The binder covers a patch of an EthD family reductase from Alicyclobacillaceae where nonpolar strand residues lie beside helices, with charged and polar side chains around the rim.

Target: MVKMVALYRRPPDVDAFMAHYEMVHLPLVRNFPGLLKLEVNRMFAWDGTAADPFLQVDMYFDKREQLLAALKSPSGRASGKDAQAFAGEYIQIFFADVEVETFGGGDHGTSSTVRDE

Starting design, an 89-residue minibinder: SFKKKVKELYEEAKRKIEELKEKGLYKEAIELAKEFIEIIKKLLKEHHHHHHHHHHSSSSSFFFDEDEEEALRYIPRLDFLLFLLRLED

Backbone model:
Amino acid sequence: MVKMVALYRRPPDVDAFMAHYEMVHLPLVRNFPGLLKLEVNRMFAWDGTAADPFLQVDMYFDKREQLLAALKSPSGRASGKDAQAFAGEYIQIFFADVEVETFGGGDHGTSSTVRDE
Amino acid sequence: SFKKKVKELYEEAKRKIEELKEKGLYKEAIELAKEFIEIIKKLLKEHHHHHHHHHHSSSSSFFFDEDEEEALRYIPRLDFLLFLLRLED
């Protein structure tokens, strides 16, 4: 399993940024072919100050091929263009290979891959 | 100022990359993005080195100052442009 991580620096107007993100950008991301899991992390500082970076979004795919196909899809290309327009000064992209270990109370309904055998 | 110079370079890079994209010249835009990233890295390295050599104290700093930290942020912006360009290539 692999993921793409979008890490956003804090913009001058967080409310305007989040309004656009939720209304325009997030629907595009939800339409990525092969997207297995989406995590939207509103970051916080332990001392209560304004977090910077303030938003981290993790997008999970089966393999690098599915991640690349999603990025090149119509929704993937639209999301890239939208991200450049509203967030190009704040965004940084990372990629990771993912290994998952679940402890206690596992959700059997979310584990549907044939590779679990 | 150093900060203003780096900002002006970034804005020039962004404009030129967009012009090349609009012409369908993605490989040229990719190379230009790489060139501006290296230019900014070099300016940052030279600024950091220069400021530590002109200080009267014998102490050296391993940390970037506030202007250098702000200038560093233009590199991820160009990296994102480069990432998008490579998807079109």

The binder meets this patch with its third helix, setting F80, F83, L84 and L87 against the strand and helices. Every structure here, and every gain, loss or lack of change, is estimated by computation rather than measured. Each step modifies the running best, initially the starting design, and is compared with it.

## Step 1

With L87→E and E88→I, predicted binding is greatly reduced. Binder position 87 still lies against target L71, but now presses a carboxylate onto a nonpolar side chain. Binder I88 only grazes target R77, where glutamate formed a salt bridge. Either change could be costly.

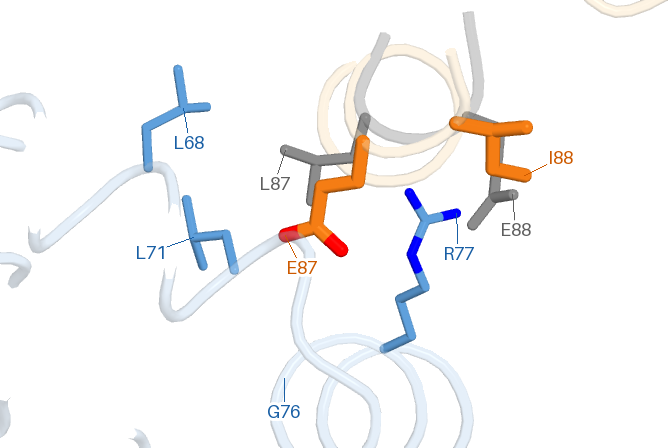
L87→E and E88→I near target L71 and R77, with old side chains gray, new ones orange and target residues blue. Only one of the repeated predictions is pictured each time, with dashes for its possible hydrogen bonds; the description keeps to bonds found in a majority of the models.

## Step 2

R77→K with L81→I underperforms in silico. At binder position 77, a hydrogen bond to the backbone of target E89 gives way to a salt bridge with that residue, while position 81 loses most of its contact with target Q84. The looser packing may contribute, but the two effects cannot be separated.

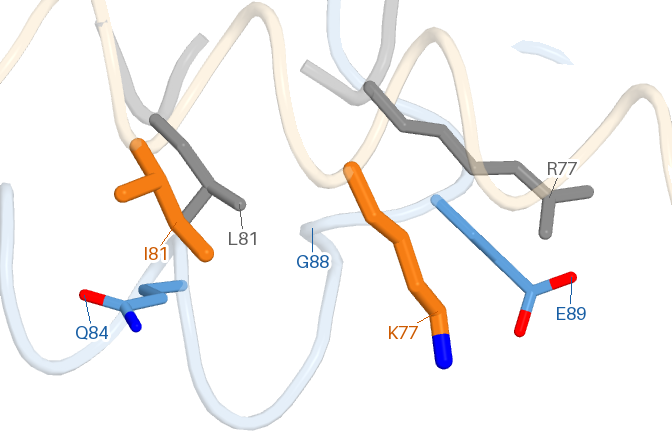
R77→K and L81→I beside target Q84, G88 and E89.

## Step 3

R77→F and F80→N are predicted to be severely damaging, and the binder can no longer be placed reliably. In the running best, binder R77 hydrogen-bonds to the target backbone, and F80 nestles among target A83, Q84, I91 and I93. Phenylalanine's side chain cannot make that bond, and small, polar asparagine seems ill suited to that largely nonpolar site.

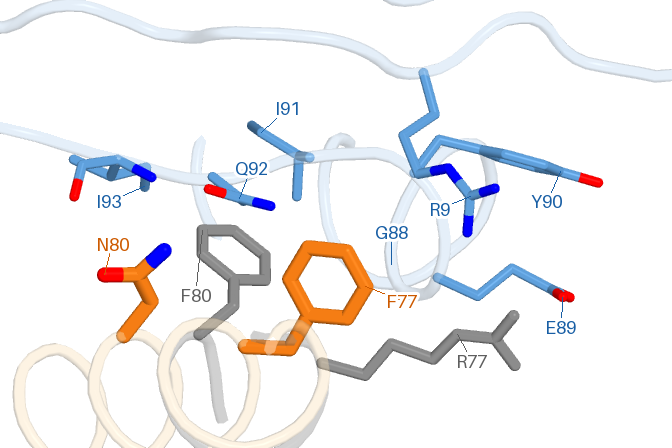
R77→F and F80→N with target E89, I91 and I93.

## Step 4

Y10→M with F80→R greatly reduces predicted binding, leaving no dependable model of the complex. Binder Y10 has no stable target contact, so suspicion falls on the charge brought toward target I91 and I93. An effect of M10 on the binder's fold remains possible.

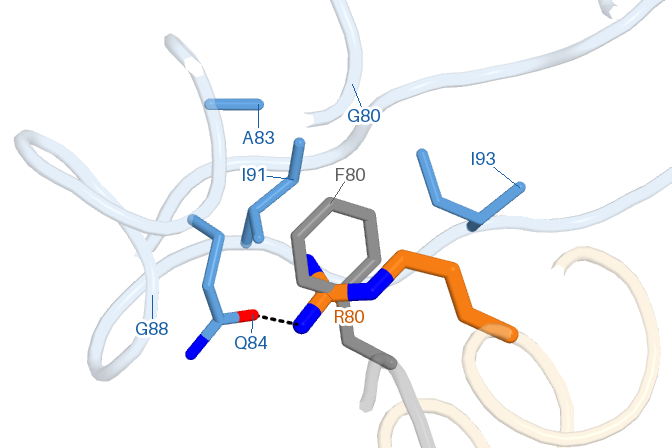
F80→R among target A83, Q84, I91 and I93.

## Step 5

The pair R77→K and F80→S underperforms badly in silico. The binder's placement becomes uncertain, so only the old contacts offer clues. Serine probably leaves empty much of the space that the ring fills between the target's helix and strand.

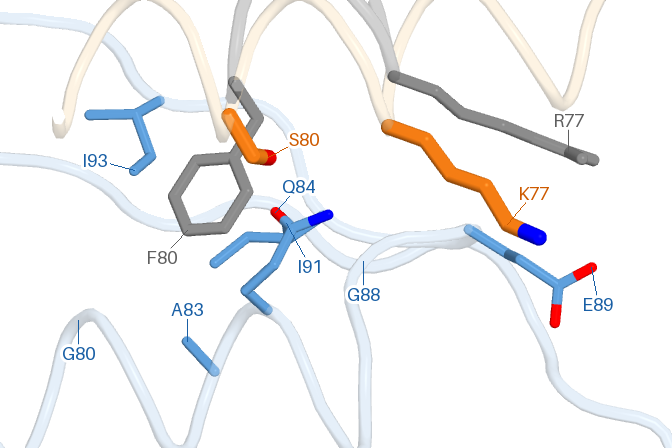
R77→K and F80→S near target Q84, E89, I91 and I93.

## Step 6

P76→T and R77→K are predicted to improve binding, and both enter the running best. Binder P76 rested on target Q92, whereas T76 lies against target E89 and Y90. Binder K77 trades arginine's hydrogen bond for a backbone-to-backbone one with target G88.

Nearby, binder R73 leaves the like-charged target R9 for target E89, and binder E69 gains a salt bridge to R9. A closer fit to the loop and better charge pairing plausibly explain the gain, though neither replacement is tested alone.

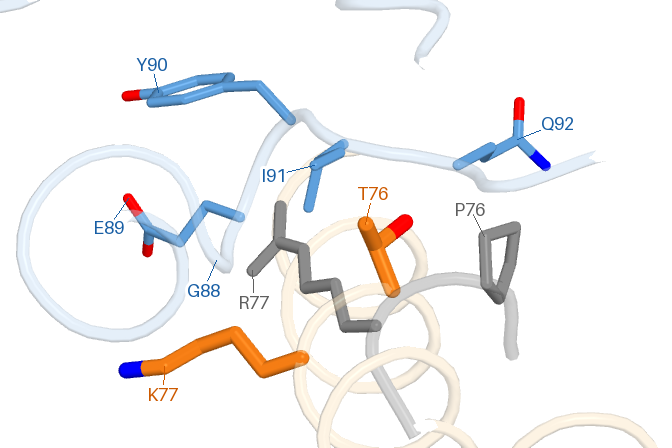
P76→T and R77→K along target G88, E89, Y90 and Q92.

## Step 7

After L43→I and F62→Q, predicted binding is essentially unchanged, and the running best stays. Neither binder position, one in the second helix and one in a loop, holds a target contact before or after. The bridge from binder E69 to target R9 disappears without evident cost.

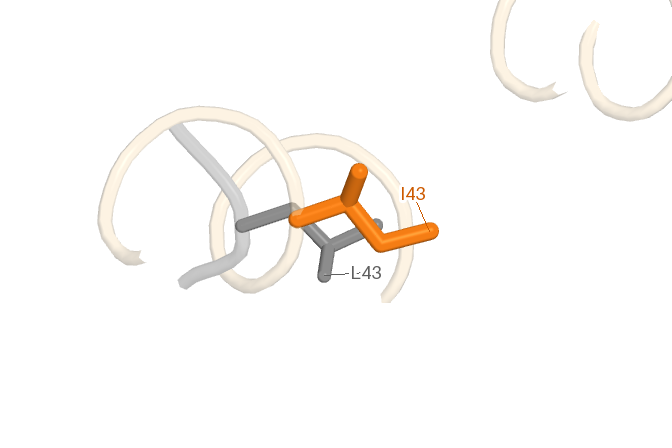
L43→I, with no target residue close enough to draw.

## Step 8

S61→Y and L72→V are predicted to be tolerated, but are not kept. Binder loop position 61 makes no lasting target contact with either side chain, and V72 merely brushes target R9.

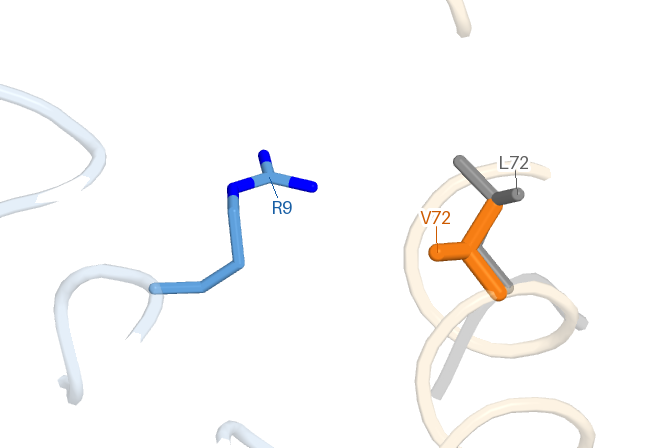
L72→V beside target R9.

## Step 9

L25→K with H47→E performs about like the running best in silico and is set aside. These binder positions, in a loop and the second helix, stay off the interface, which probably explains why new charges matter little.

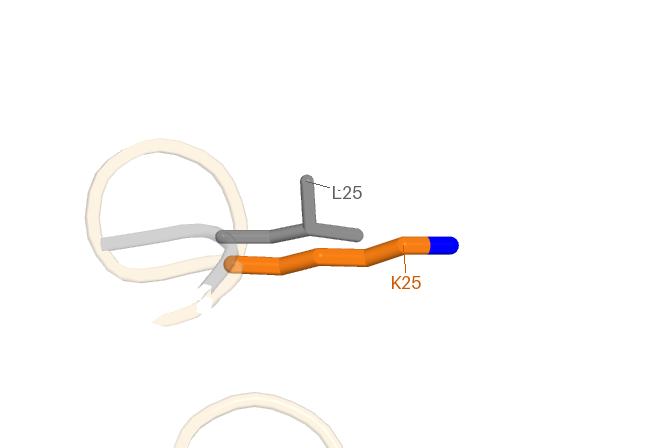
L25→K, with no target residue within drawing range.

## Step 10

K5→R and S61→Y leave predicted binding about the same, so neither is retained. The first conserves a positive charge in the binder's first helix, and neither position engages the target before or after.

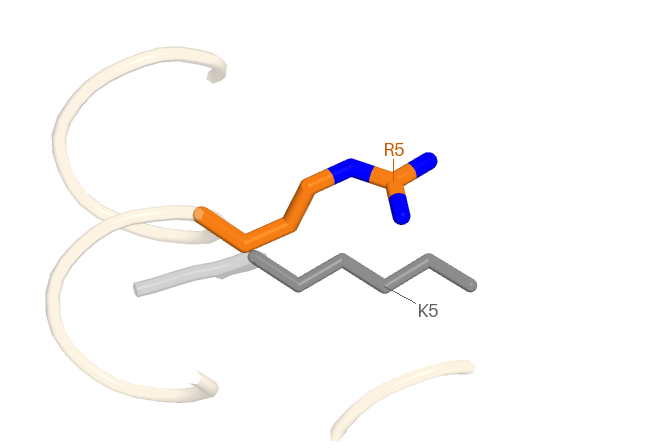
K5→R, with no target residue near enough to show.

## Step 11

F80→S with L84→F is predicted to impair binding severely, and no reliable bound arrangement emerges. Binder L84 normally lies against target G80 and Q84, one helical turn from F80. A ring there evidently does not make up for the one removed, and it may crowd the target helix.

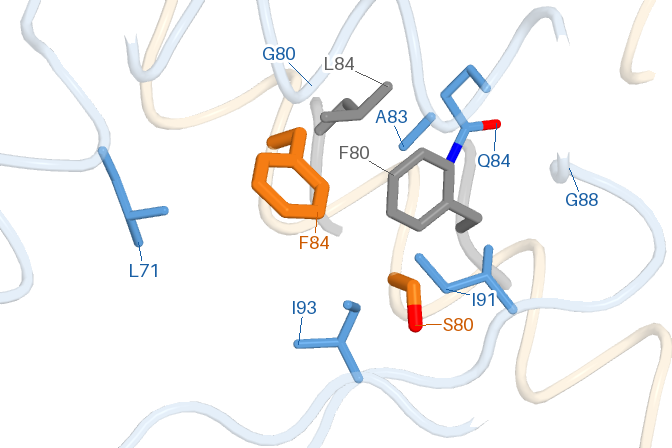
F80→S and L84→F facing target G80, Q84, I91 and I93.

## Step 12

With E69→W and R73→Y, predicted binding falls sharply, and the new contacts cannot be read with confidence. In the running best, binder E69 pairs with target R9, and R73 rests on target E89. Two bulky aromatics may fit this charged rim poorly.

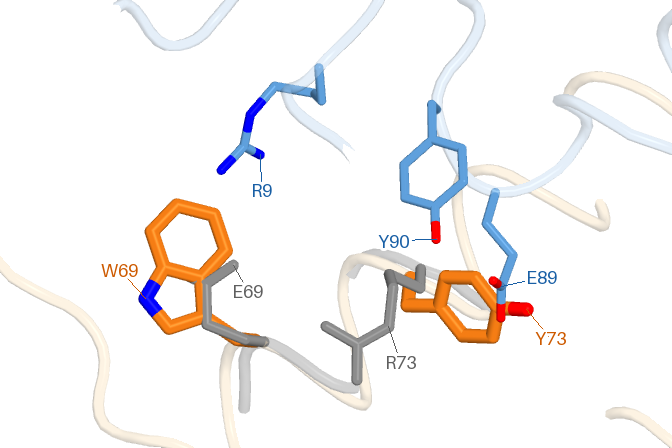
E69→W and R73→Y laid onto the earlier design's pose, near target R9, E89 and Y90.

## Step 13

The replacements K14→R and L72→V are predicted to be tolerated, without displacing the running best. Binder R14 just reaches target Q84, and V72 skims target R9. Neither original residue had a stable contact, and such glancing additions seem to count for little.

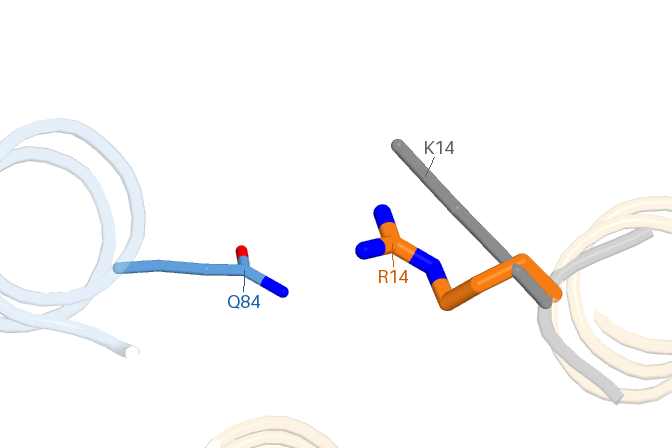
K14→R near target Q84.

## Step 14

F80→S with L87→Y underperforms by a wide margin in silico, with no trustworthy placement of the binder. The variant gives up the ring that meets target I91 and I93 and enlarges the residue facing target L71. Losing the ring could suffice, so little can be concluded about tyrosine.

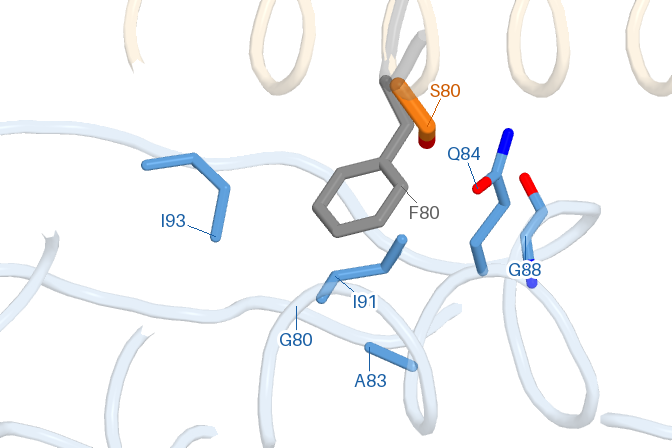
F80→S laid onto the earlier design's pose, among target A83, Q84, I91 and I93.

## Step 15

L84→T and L87→D are predicted to be highly damaging. Although binder F80 remains, the model finds no convincing complex. The two leucines covered target G80, Q84 and L71. Shorter, polar side chains probably lose that packing, and both are also less favorable in a helix.

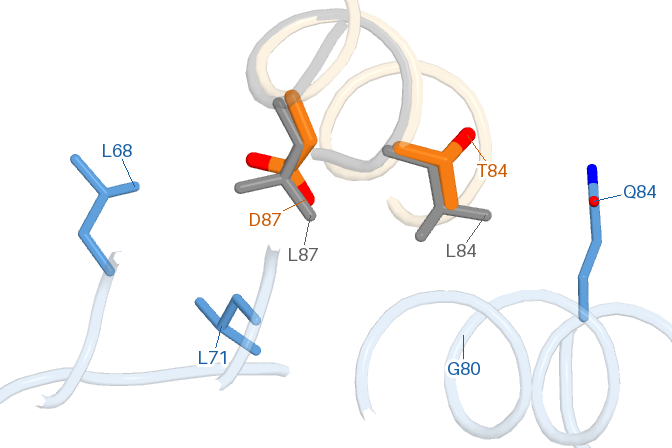
L84→T and L87→D laid onto the earlier design's pose, opposite target L71, G80 and Q84.

## Step 16

T76→R with F80→E greatly reduces predicted binding and leaves the binder's position unresolved. Arginine may be too large where threonine meets target E89 and Y90. Glutamate would have to shed water to occupy the ring's nonpolar site, with little in return.

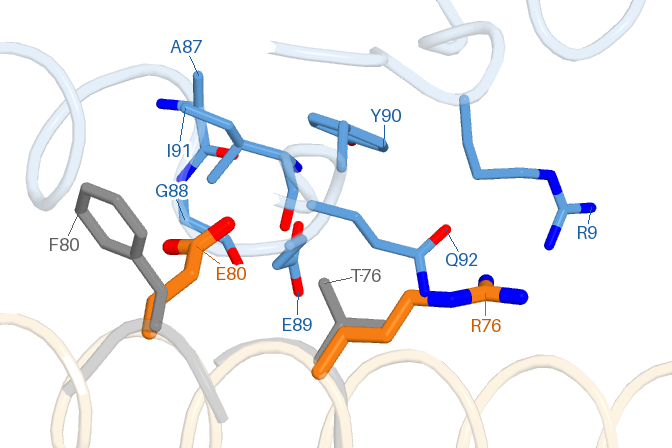
T76→R and F80→E laid onto the earlier design's pose, near target E89, Y90 and I91.

## Step 17

For E69→L with K77→N, predicted binding is roughly unchanged, and the pair is not adopted. Binder L69 loses the salt bridge to target R9, while N77 keeps the backbone bond to target G88 and adds a hydrogen bond to target Q84. Binder R73 gains a salt bridge to target E89 and contact with Y90, but binder L84 slips off target Q84. These gains and losses may cancel.

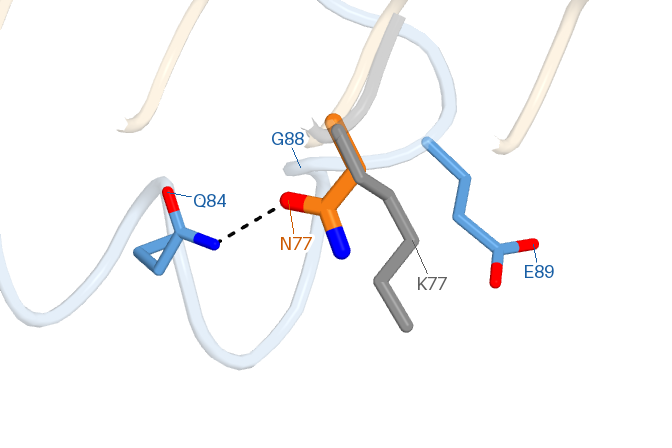
K77→N beside target Q84, G88 and E89.

## Step 18

K14→M and H53→G are predicted to be advantageous, and both are carried forward. Binder M14 lightly touches target Q84, where lysine had no stable contact, and loop position 53 stays off the target. Elsewhere, binder R73 gains packing against target Y90, and K77 against target Q84. The replaced residues' own contacts do not explain the gain, which may be indirect.

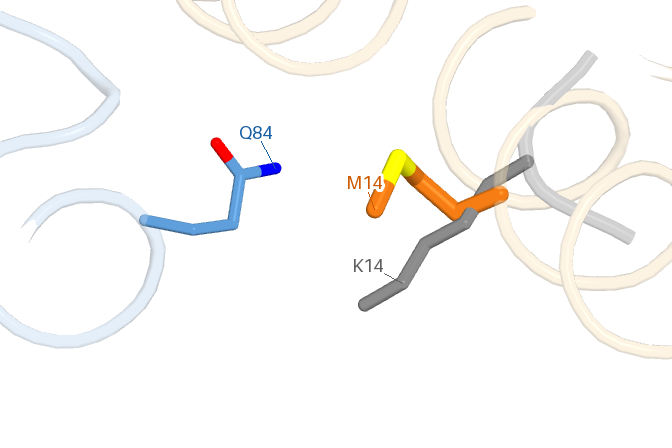
K14→M near target Q84.

## What the target wants

The best design overall comes from step 18. It carries K14→M, H53→G, P76→T and R77→K, far outperforms the start in silico, and has a confidently predicted interface.

Final design: SFKKKVKELYEEAMRKIEELKEKGLYKEAIELAKEFIEIIKKLLKEHHHHHHGHHHSSSSSFFFDEDEEEALRYITKLDFLLFLLRLED

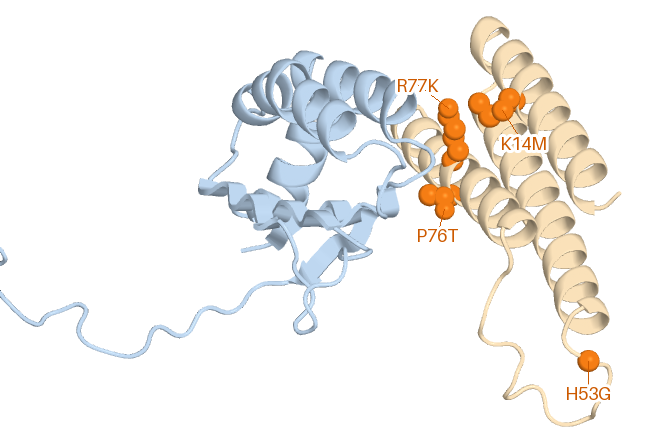
The final complex, with the target pale blue, the binder pale orange and side chains that differ from the start as orange spheres.

The predictions favor a helix with a nonpolar face. Binder F80 sits among target A83, Q84, I91 and I93, and binder F83, never replaced, meets target L71, I93 and F95. Leucines at binder positions 84 and 87 extend this face across the target's helical residues, and binder E88 pairs with target R77 at its end.

Along the target's G88 to Y90 loop, the predictions favor polar residues that also pack, namely binder R73, T76 and K77. The hydrogen bond at position 77 uses the backbone and survives with asparagine. The salt bridge from binder E69 to target R9 appears dispensable, and most replacements away from the interface make little difference.

They disfavor small polar or charged residues at binder position 80, polar replacements of the two leucines, and paired aromatics at 69 and 73. Every variant lacking F80 fares far worse in silico, which makes keeping that ring the best-supported advice, although each also carries a second replacement.